Designing a nanobody against an R3H domain

An arginine, set four places before a histidine on the same helix, gives the R3H domain its name, and it lies within the site studied here. The target is an R3H domain-containing protein from Protostomia, possibly a single domain of it, and the binder is a nanobody of 125 residues.

Target sequence: MLFADSSVETQYTDSSGVDLENFIKMTLNKNRNDRVMLLKLESDMICYIKESKNPYLKFPQMTSYHRMLVHRVAAFFGLDHNIDQSGKSVIVNKTANTRV

Starting nanobody: EVQLVESGGGLVQPGGSLRLSCAASGFTVSTYAMAWFRQAPGKEREGVSGISANGRNTYYADSVKGRFTISSDNAKNTVYLQMNSLRPEDTAVYYCARPKFSDFGGLLLEDYDYWGKGTLVTVSS

Structure prediction before any mutation:
């Protein structure tokens, strides 16, 4: 599991200029609940990238903080991350830049 | 220095149309999702319509689908809400909003950080 390894060395920047590598590293070490959430998001997105034929992966309703985590982990993997047609749920999809 | 200025509100009869404008400054509209919210007297502010930064994804509350259209004009740094087939329940102050982060969007109030002062729309006989 990439995030569970001793360091995150891959450098990614989203369109807002956020240092995704530093954000993920800091969040993994912030507290147990955030670490568990990031590891779950990693697992779900890697499984989607490698095994799923669905055009989108949709996440359940969650807090604004957890939606920020979804957006940033998706950006780390080169996934598109948007809001579904209801306007309330985060969805991700594969792109030409998607990688594990 | 982020500013959002709404205009185009007014009094209109049921079945009528209005076009709201949101002039943005301090940022480039095409780099953020944008949304319209509204607040009727005694009610909570609710999401009406949103548009993604690239303009390809649009979102509508169920109560306005088919009647309202959101669009953007990047050359004018402006977002529009075309409101057709207006009903008395559309009476509200309409607000333009920008989210906290460039990767946010949609219609959830808690995700928006920058607001205009609003423009009043009254739909009455």
């Amino acid at each position: 599991m990439l995030f569970a390894d001793s360091s995150v060395e891959t450098q990614y920047t989203d369109s807002s200029g956020v240092d995704l590598e530093n954000f993920i590293k800091m969040t993994l070490n912030k507290n147990r609940n955030d670490r568990v959430m990031l590891l779950k998001l990693e697992s779900d997105m890697i499984c989607y990238i490698k095994e799923s034929k669905n055009p989108y992966l949709k996440f359940p309703q969650m807090t604004s903080y957890h939606r920020m985590l979804v957006h940033r982990v998706a950006a780390f993997f080169g996934l598109d991350h948007n809001i579904d047609q209801s306007g309330k749920s985060v969805i991700v999809n594969k792109t030409a830049n998607t990688r594990v | 220095e982020v500013q959002l200025v709404e205009s185009g509100g007014g009094l209109v009869q049921p079945g009528g149309s209005l076009r709201l404008s949101c002039a943005a400054s301090g940022f480039t509209v095409s780099t953020y999702a944008m949304a319209w919210f509204r607040q009727a007297p005694g009610k909570e502010r609710e999401g009406v319509s949103g548009i993604s930064a690239n303009g390809r994804n649009t979102y509508y509350a169920d109560s306005v689908k088919g009647r309202f259209t959101i669009s953007s004009d990047n050359a004018k740094n402006t977002v529009y809400l075309q409101m057709n087939s207006l009903r008395p329940e559309d009476t509200a102050v309409y607000y333009c909003a920008r989210p906290k982060f460039s990767d946010f969007g949609g219609l959830l109030l808690e995700d928006y950080d920058y607001w205009g002062k609003g423009t009043l729309v009254t739909v009455s006989s």

All the structures and binding outcomes below come from computation, and none has been measured. Residues are numbered sequentially along each chain, not by an antibody scheme.

The target's helix carries that arginine, R67, along with S64, Y65, M68, H71 and R72. Beside it are a strand running from D80 to I83 and a loop holding G87 and K88. At the start, the binder's CDR3 lies against the helix and loop, while its Y59, in CDR2, reaches the strand. Each mutant makes one change to the template, meaning the best design so far, and is compared with it.

1. G to K at position 105 is predicted to bind worse. The binder's G105, in CDR3, only grazes the target's I83, and the lysine mutant cannot be placed on the target with confidence. Glycine takes little room and permits unusual backbone angles, so a long, charged side chain may crowd or reshape the loop. The template keeps G105.

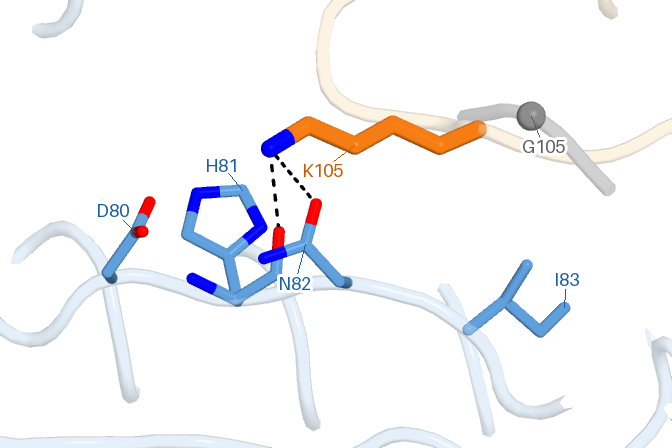
G to K at position 105 near the target's D80, H81, N82 and I83, with the old side chain gray, the new one orange and target residues blue. Each close-up shows one of several predicted models, with close polar atoms joined by dashes; a bond that most other predictions lack is treated as absent in the text.

2. With F to L at position 104, the nanobody is predicted to bind much better. The phenylalanine, in CDR3, rests against the target's M68 and H71, whereas leucine lies against S64 and R67. The effect spreads: the binder's T31 now meets the target's S16, its N57 meets N82, and its Y59 trades a hydrogen bond to the I83 backbone for one to N82, leaving D84 and G87. The smaller hydrophobic side chain probably lets the whole nanobody settle differently. This mutant becomes the template.

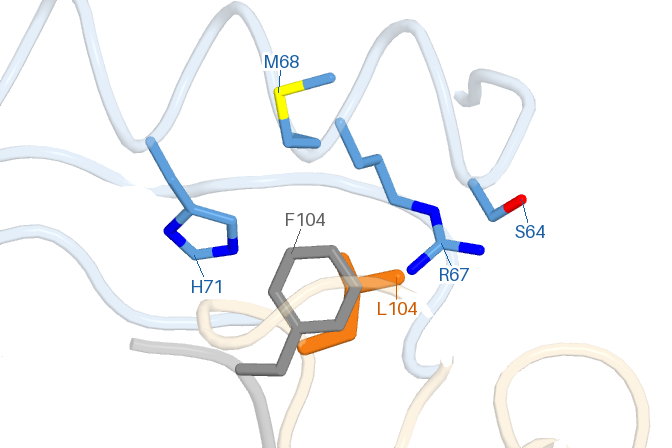
F to L at position 104, with the target's S64, R67, M68 and H71.

3. D to Y at position 103 is predicted to be very harmful. In the template, the binder's D103 sits against the target's H71 and R72 and forms a salt bridge with R72, although it is also near the like charge of D14. Tyrosine removes the charge and adds a bulky ring, and no reliable complex emerges. Either difference could be responsible. D103 stays.

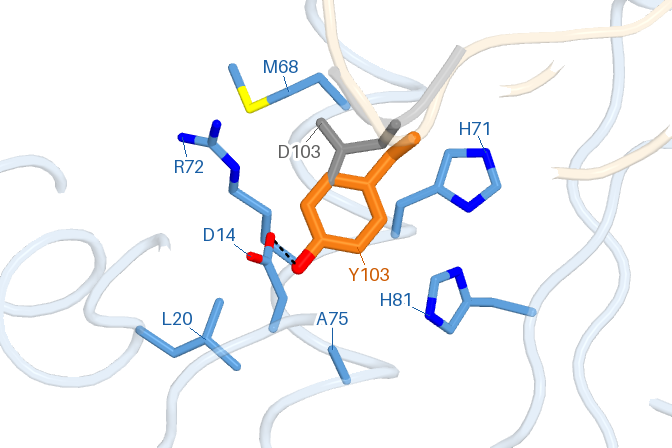
D to Y at position 103, with target residues including D14, M68, H71 and R72.

4. D to A at position 103 is predicted to bind much worse, again without a dependable arrangement on the target. Alanine is too small to crowd its neighbours, so bulk cannot explain both substitutions. Both give up the salt bridge to the target's R72, which suggests that this pairing outweighs any repulsion from D14. The aspartate is retained.

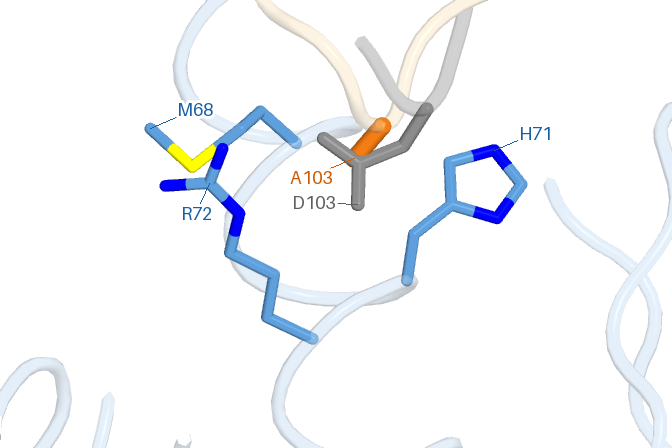
D to A at position 103, with the target's M68, H71 and R72.

5. For L to W at position 104, the prediction is much worse binding. Leucine fits against the target's S64 and R67, but with tryptophan the model finds no convincing way to dock. Since phenylalanine also ranks below leucine, the likely lesson is that this spot on the helix suits large, rigid rings poorly. L104 remains.

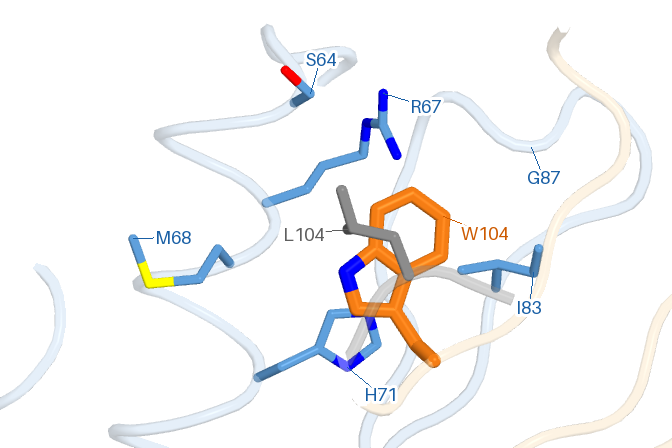
L to W at position 104, laid onto the earlier design's pose, with target residues including S64, R67, M68 and H71.

6. Changing Y to L at position 59 is predicted to be very harmful. The binder's tyrosine hydrogen-bonds to the target's N82 and lies against N82 and I83. Leucine, shorter and unable to hydrogen-bond through its side chain, merely brushes I83. The binder's T31 and N57 also lose their packing with S16 and N82, so Y59 seems to steady more than its own patch. The template keeps it.

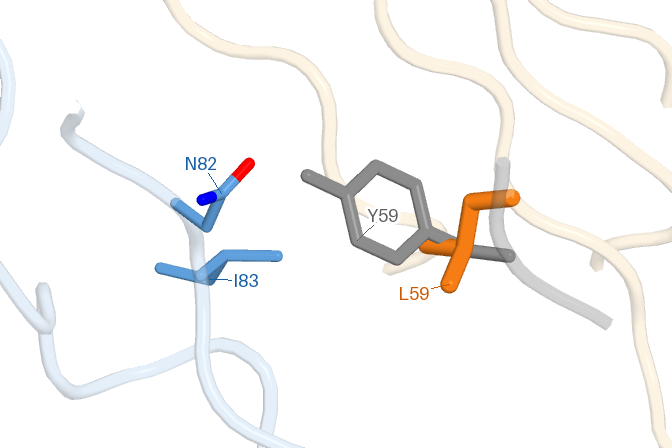
Y to L at position 59, with the target's N82 and I83.

7. R to N at position 56 is predicted to be harmless, with no gain either. The binder's R56, in CDR2, makes a salt bridge with the target's D80, while asparagine has no lasting contact, and the binder's T31 slips from S16. Neither interaction appears to contribute much. Salt bridges exposed to water often add little, which may be the case here. R56 stays.

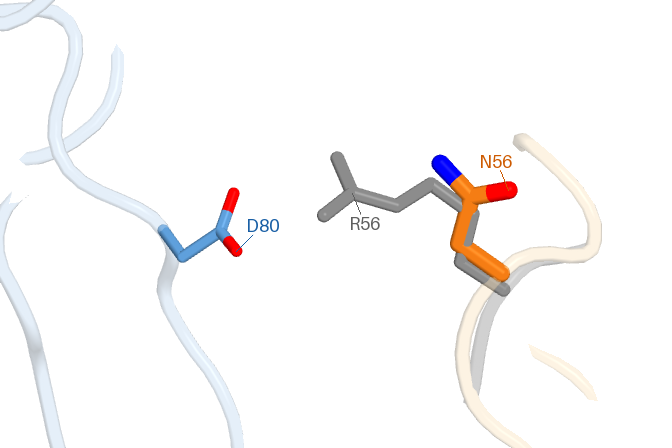
R to N at position 56, with the target's D80.

8. The mutant with S to D at position 102 is predicted to bind far worse. The binder's serine hydrogen-bonds to the target's R72, and although aspartate might seem a natural partner for arginine, its binding mode is left uncertain. One possibility is that another negative charge, next to the binder's D103 and in the region of the target's D14, costs more than it earns. S102 is kept.

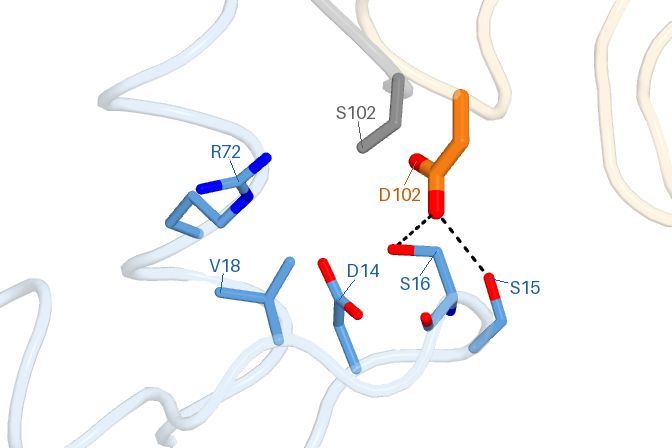
S to D at position 102, with the target's D14, S15, S16, V18 and R72.

9. F to I at position 101 is predicted to bind much worse. The binder's F101 spreads across S64, Y65 and M68 on the target's helix, and the isoleucine mutant yields no trustworthy complex. Both residues are hydrophobic, so shape probably matters: a flat ring can cover a surface that a short, branched side chain cannot. The phenylalanine remains.

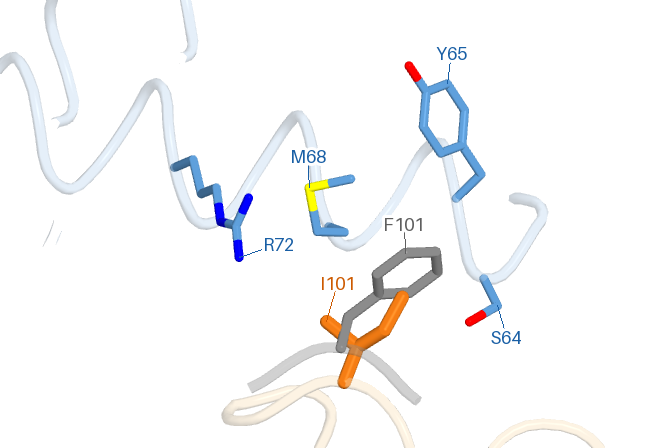
F to I at position 101, with the target's S64, Y65, M68 and R72.

10. N to H at position 57 is predicted to be helpful. The binder's asparagine already touches and hydrogen-bonds to the target's N82. Histidine preserves that and adds a hydrogen bond to D80. Its ring has two nitrogens, and it plausibly gains by linking these neighbouring side chains on the strand. This mutant, carrying L104 and H57, is the new template.

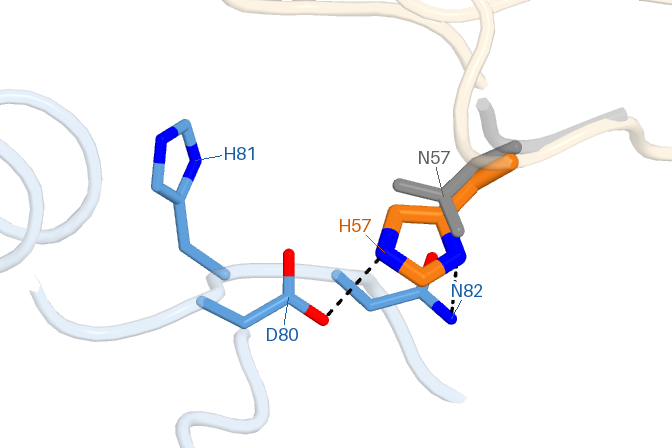
N to H at position 57, with the target's D80, H81 and N82.

11. Much worse binding is predicted for D to G at position 111. The binder's D111, in CDR3, forms a salt bridge with the target's R67, and without it the nanobody's placement becomes doubtful. The lost charge pair is the simplest explanation, though glycine may also loosen the loop. D111 stays.

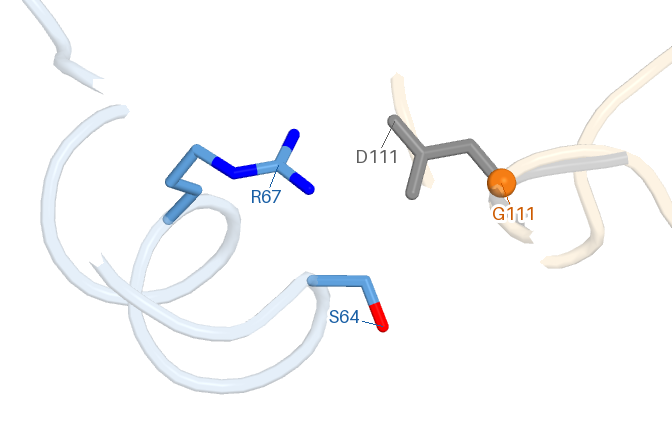
D to G at position 111, laid onto the earlier design's pose, with the target's S64 and R67.

12. H to Q at position 57 is predicted to bind worse. Glutamine still touches and hydrogen-bonds to the target's N82 but loses the bond to D80. Both amides tried here, asparagine and glutamine, miss D80 and rank below histidine, supporting the idea that engaging both target residues matters. The template retains H57.

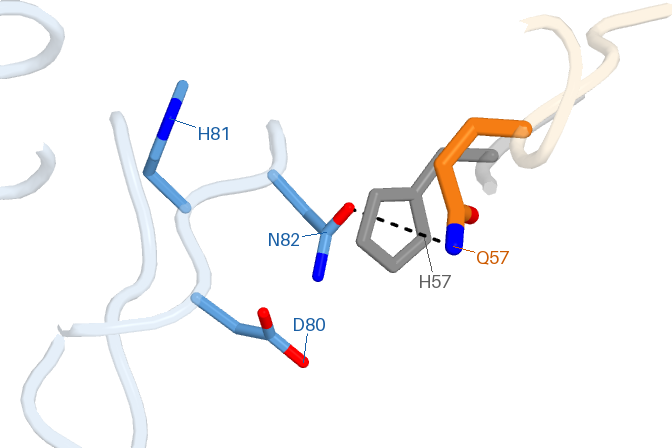
H to Q at position 57, with the target's D80, H81 and N82.

13. Going from L to K at position 108 is predicted to be very harmful. The binder's leucine, in CDR3, nestles against G87 and K88 in the target's loop. Lysine keeps those contacts and also reaches R67, which brings like charges together. Repulsion is the probable cost, so an added contact need not be a favourable one. L108 is kept.

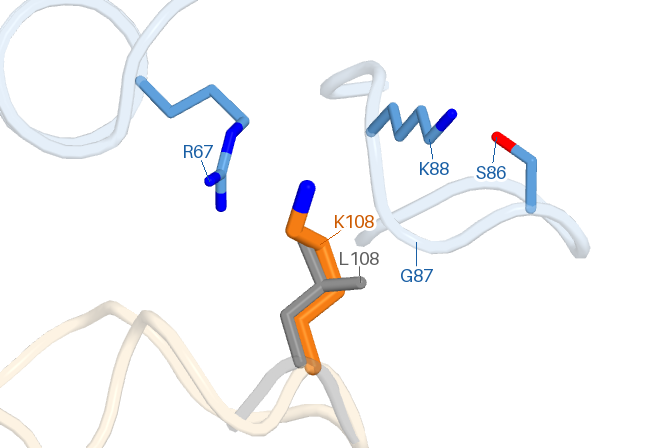
L to K at position 108, with the target's R67, S86, G87 and K88.

14. With L to I at position 104, the mutant is predicted to bind worse. Isoleucine still touches the target's R67 but exchanges S64 for M68. It is the same size as leucine and branches closer to the backbone, so the preference seems to depend on shape as well as size. Leucine stays.

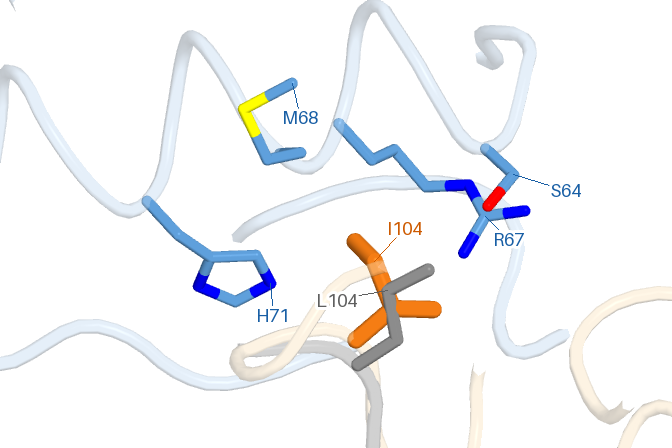
L to I at position 104, with the target's S64, R67, M68 and H71.

15. R to K at position 56 is predicted to bind about as well as the template. Lysine preserves the salt bridge to the target's D80 and also lies against that residue. Together with the asparagine mutant, this suggests a tolerant position where neither keeping nor removing the charge matters much. R56 remains.

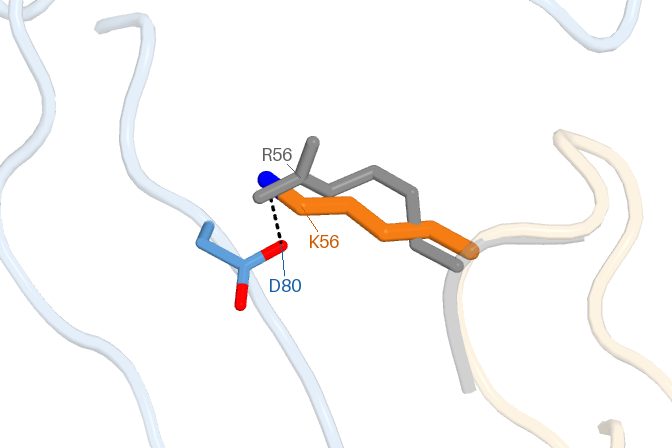
R to K at position 56, with the target's D80.

16. T to I at position 31 is predicted to be harmless. In the binder's CDR1, threonine and isoleucine both rest against the target's S16. Replacing a hydroxyl with more hydrocarbon brings no new partner, which may be why little changes. The template keeps T31.

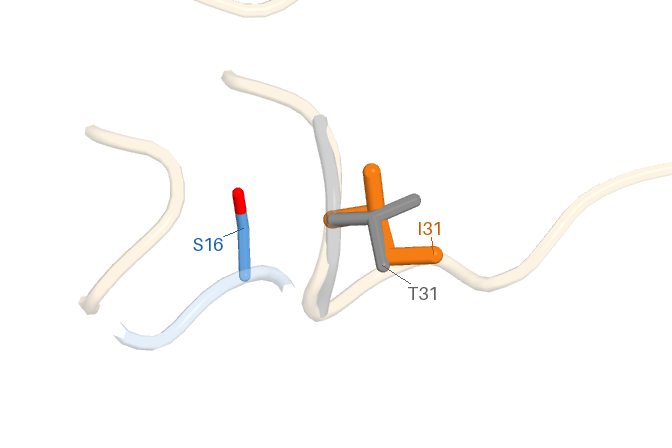
T to I at position 31, with the target's S16.

The best design overall is mutant 10, which combines F to L at position 104 with N to H at position 57. It is predicted to bind much better than the starting nanobody, and its interface is modelled with confidence.

Final nanobody: EVQLVESGGGLVQPGGSLRLSCAASGFTVSTYAMAWFRQAPGKEREGVSGISANGRHTYYADSVKGRFTISSDNAKNTVYLQMNSLRPEDTAVYYCARPKFSDLGGLLLEDYDYWGKGTLVTVSS

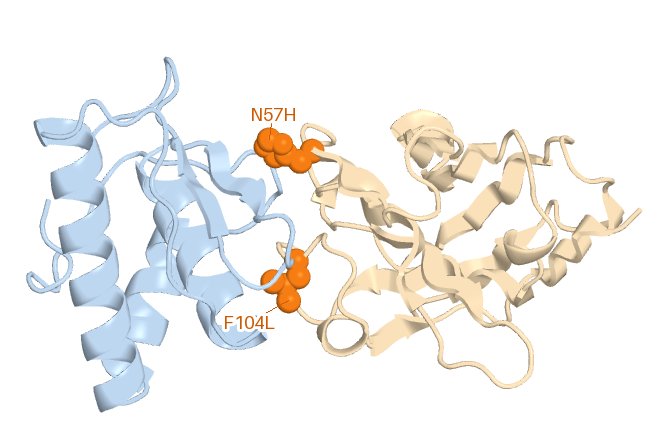
The whole final complex, with the target pale blue, the binder pale orange and the side chains that differ from the start as orange spheres.

The predictions favor a binder whose CDR3 meets the target's helix with both charge and fitted hydrophobic shape. They favor aspartates at 103 and 111, paired with the target's R72 and R67, and a small, neutral serine at 102 bonding to R72. An aromatic ring at 101 covers the target's S64, Y65 and M68, leucine at 104 fits against S64 and R67, and leucine at 108 lies along G87 and K88. On the target's strand, they favor histidine at binder position 57, linking D80 and N82, and tyrosine at 59, engaging N82 and I83.

Binder positions 31 and 56 tolerate the changes tried. The predictions argue against removing either aspartate or adding one at 102, against lysine at 105 or 108, against aromatic rings or isoleucine at 104, and against trading the rings at 59 and 101 for smaller aliphatic side chains.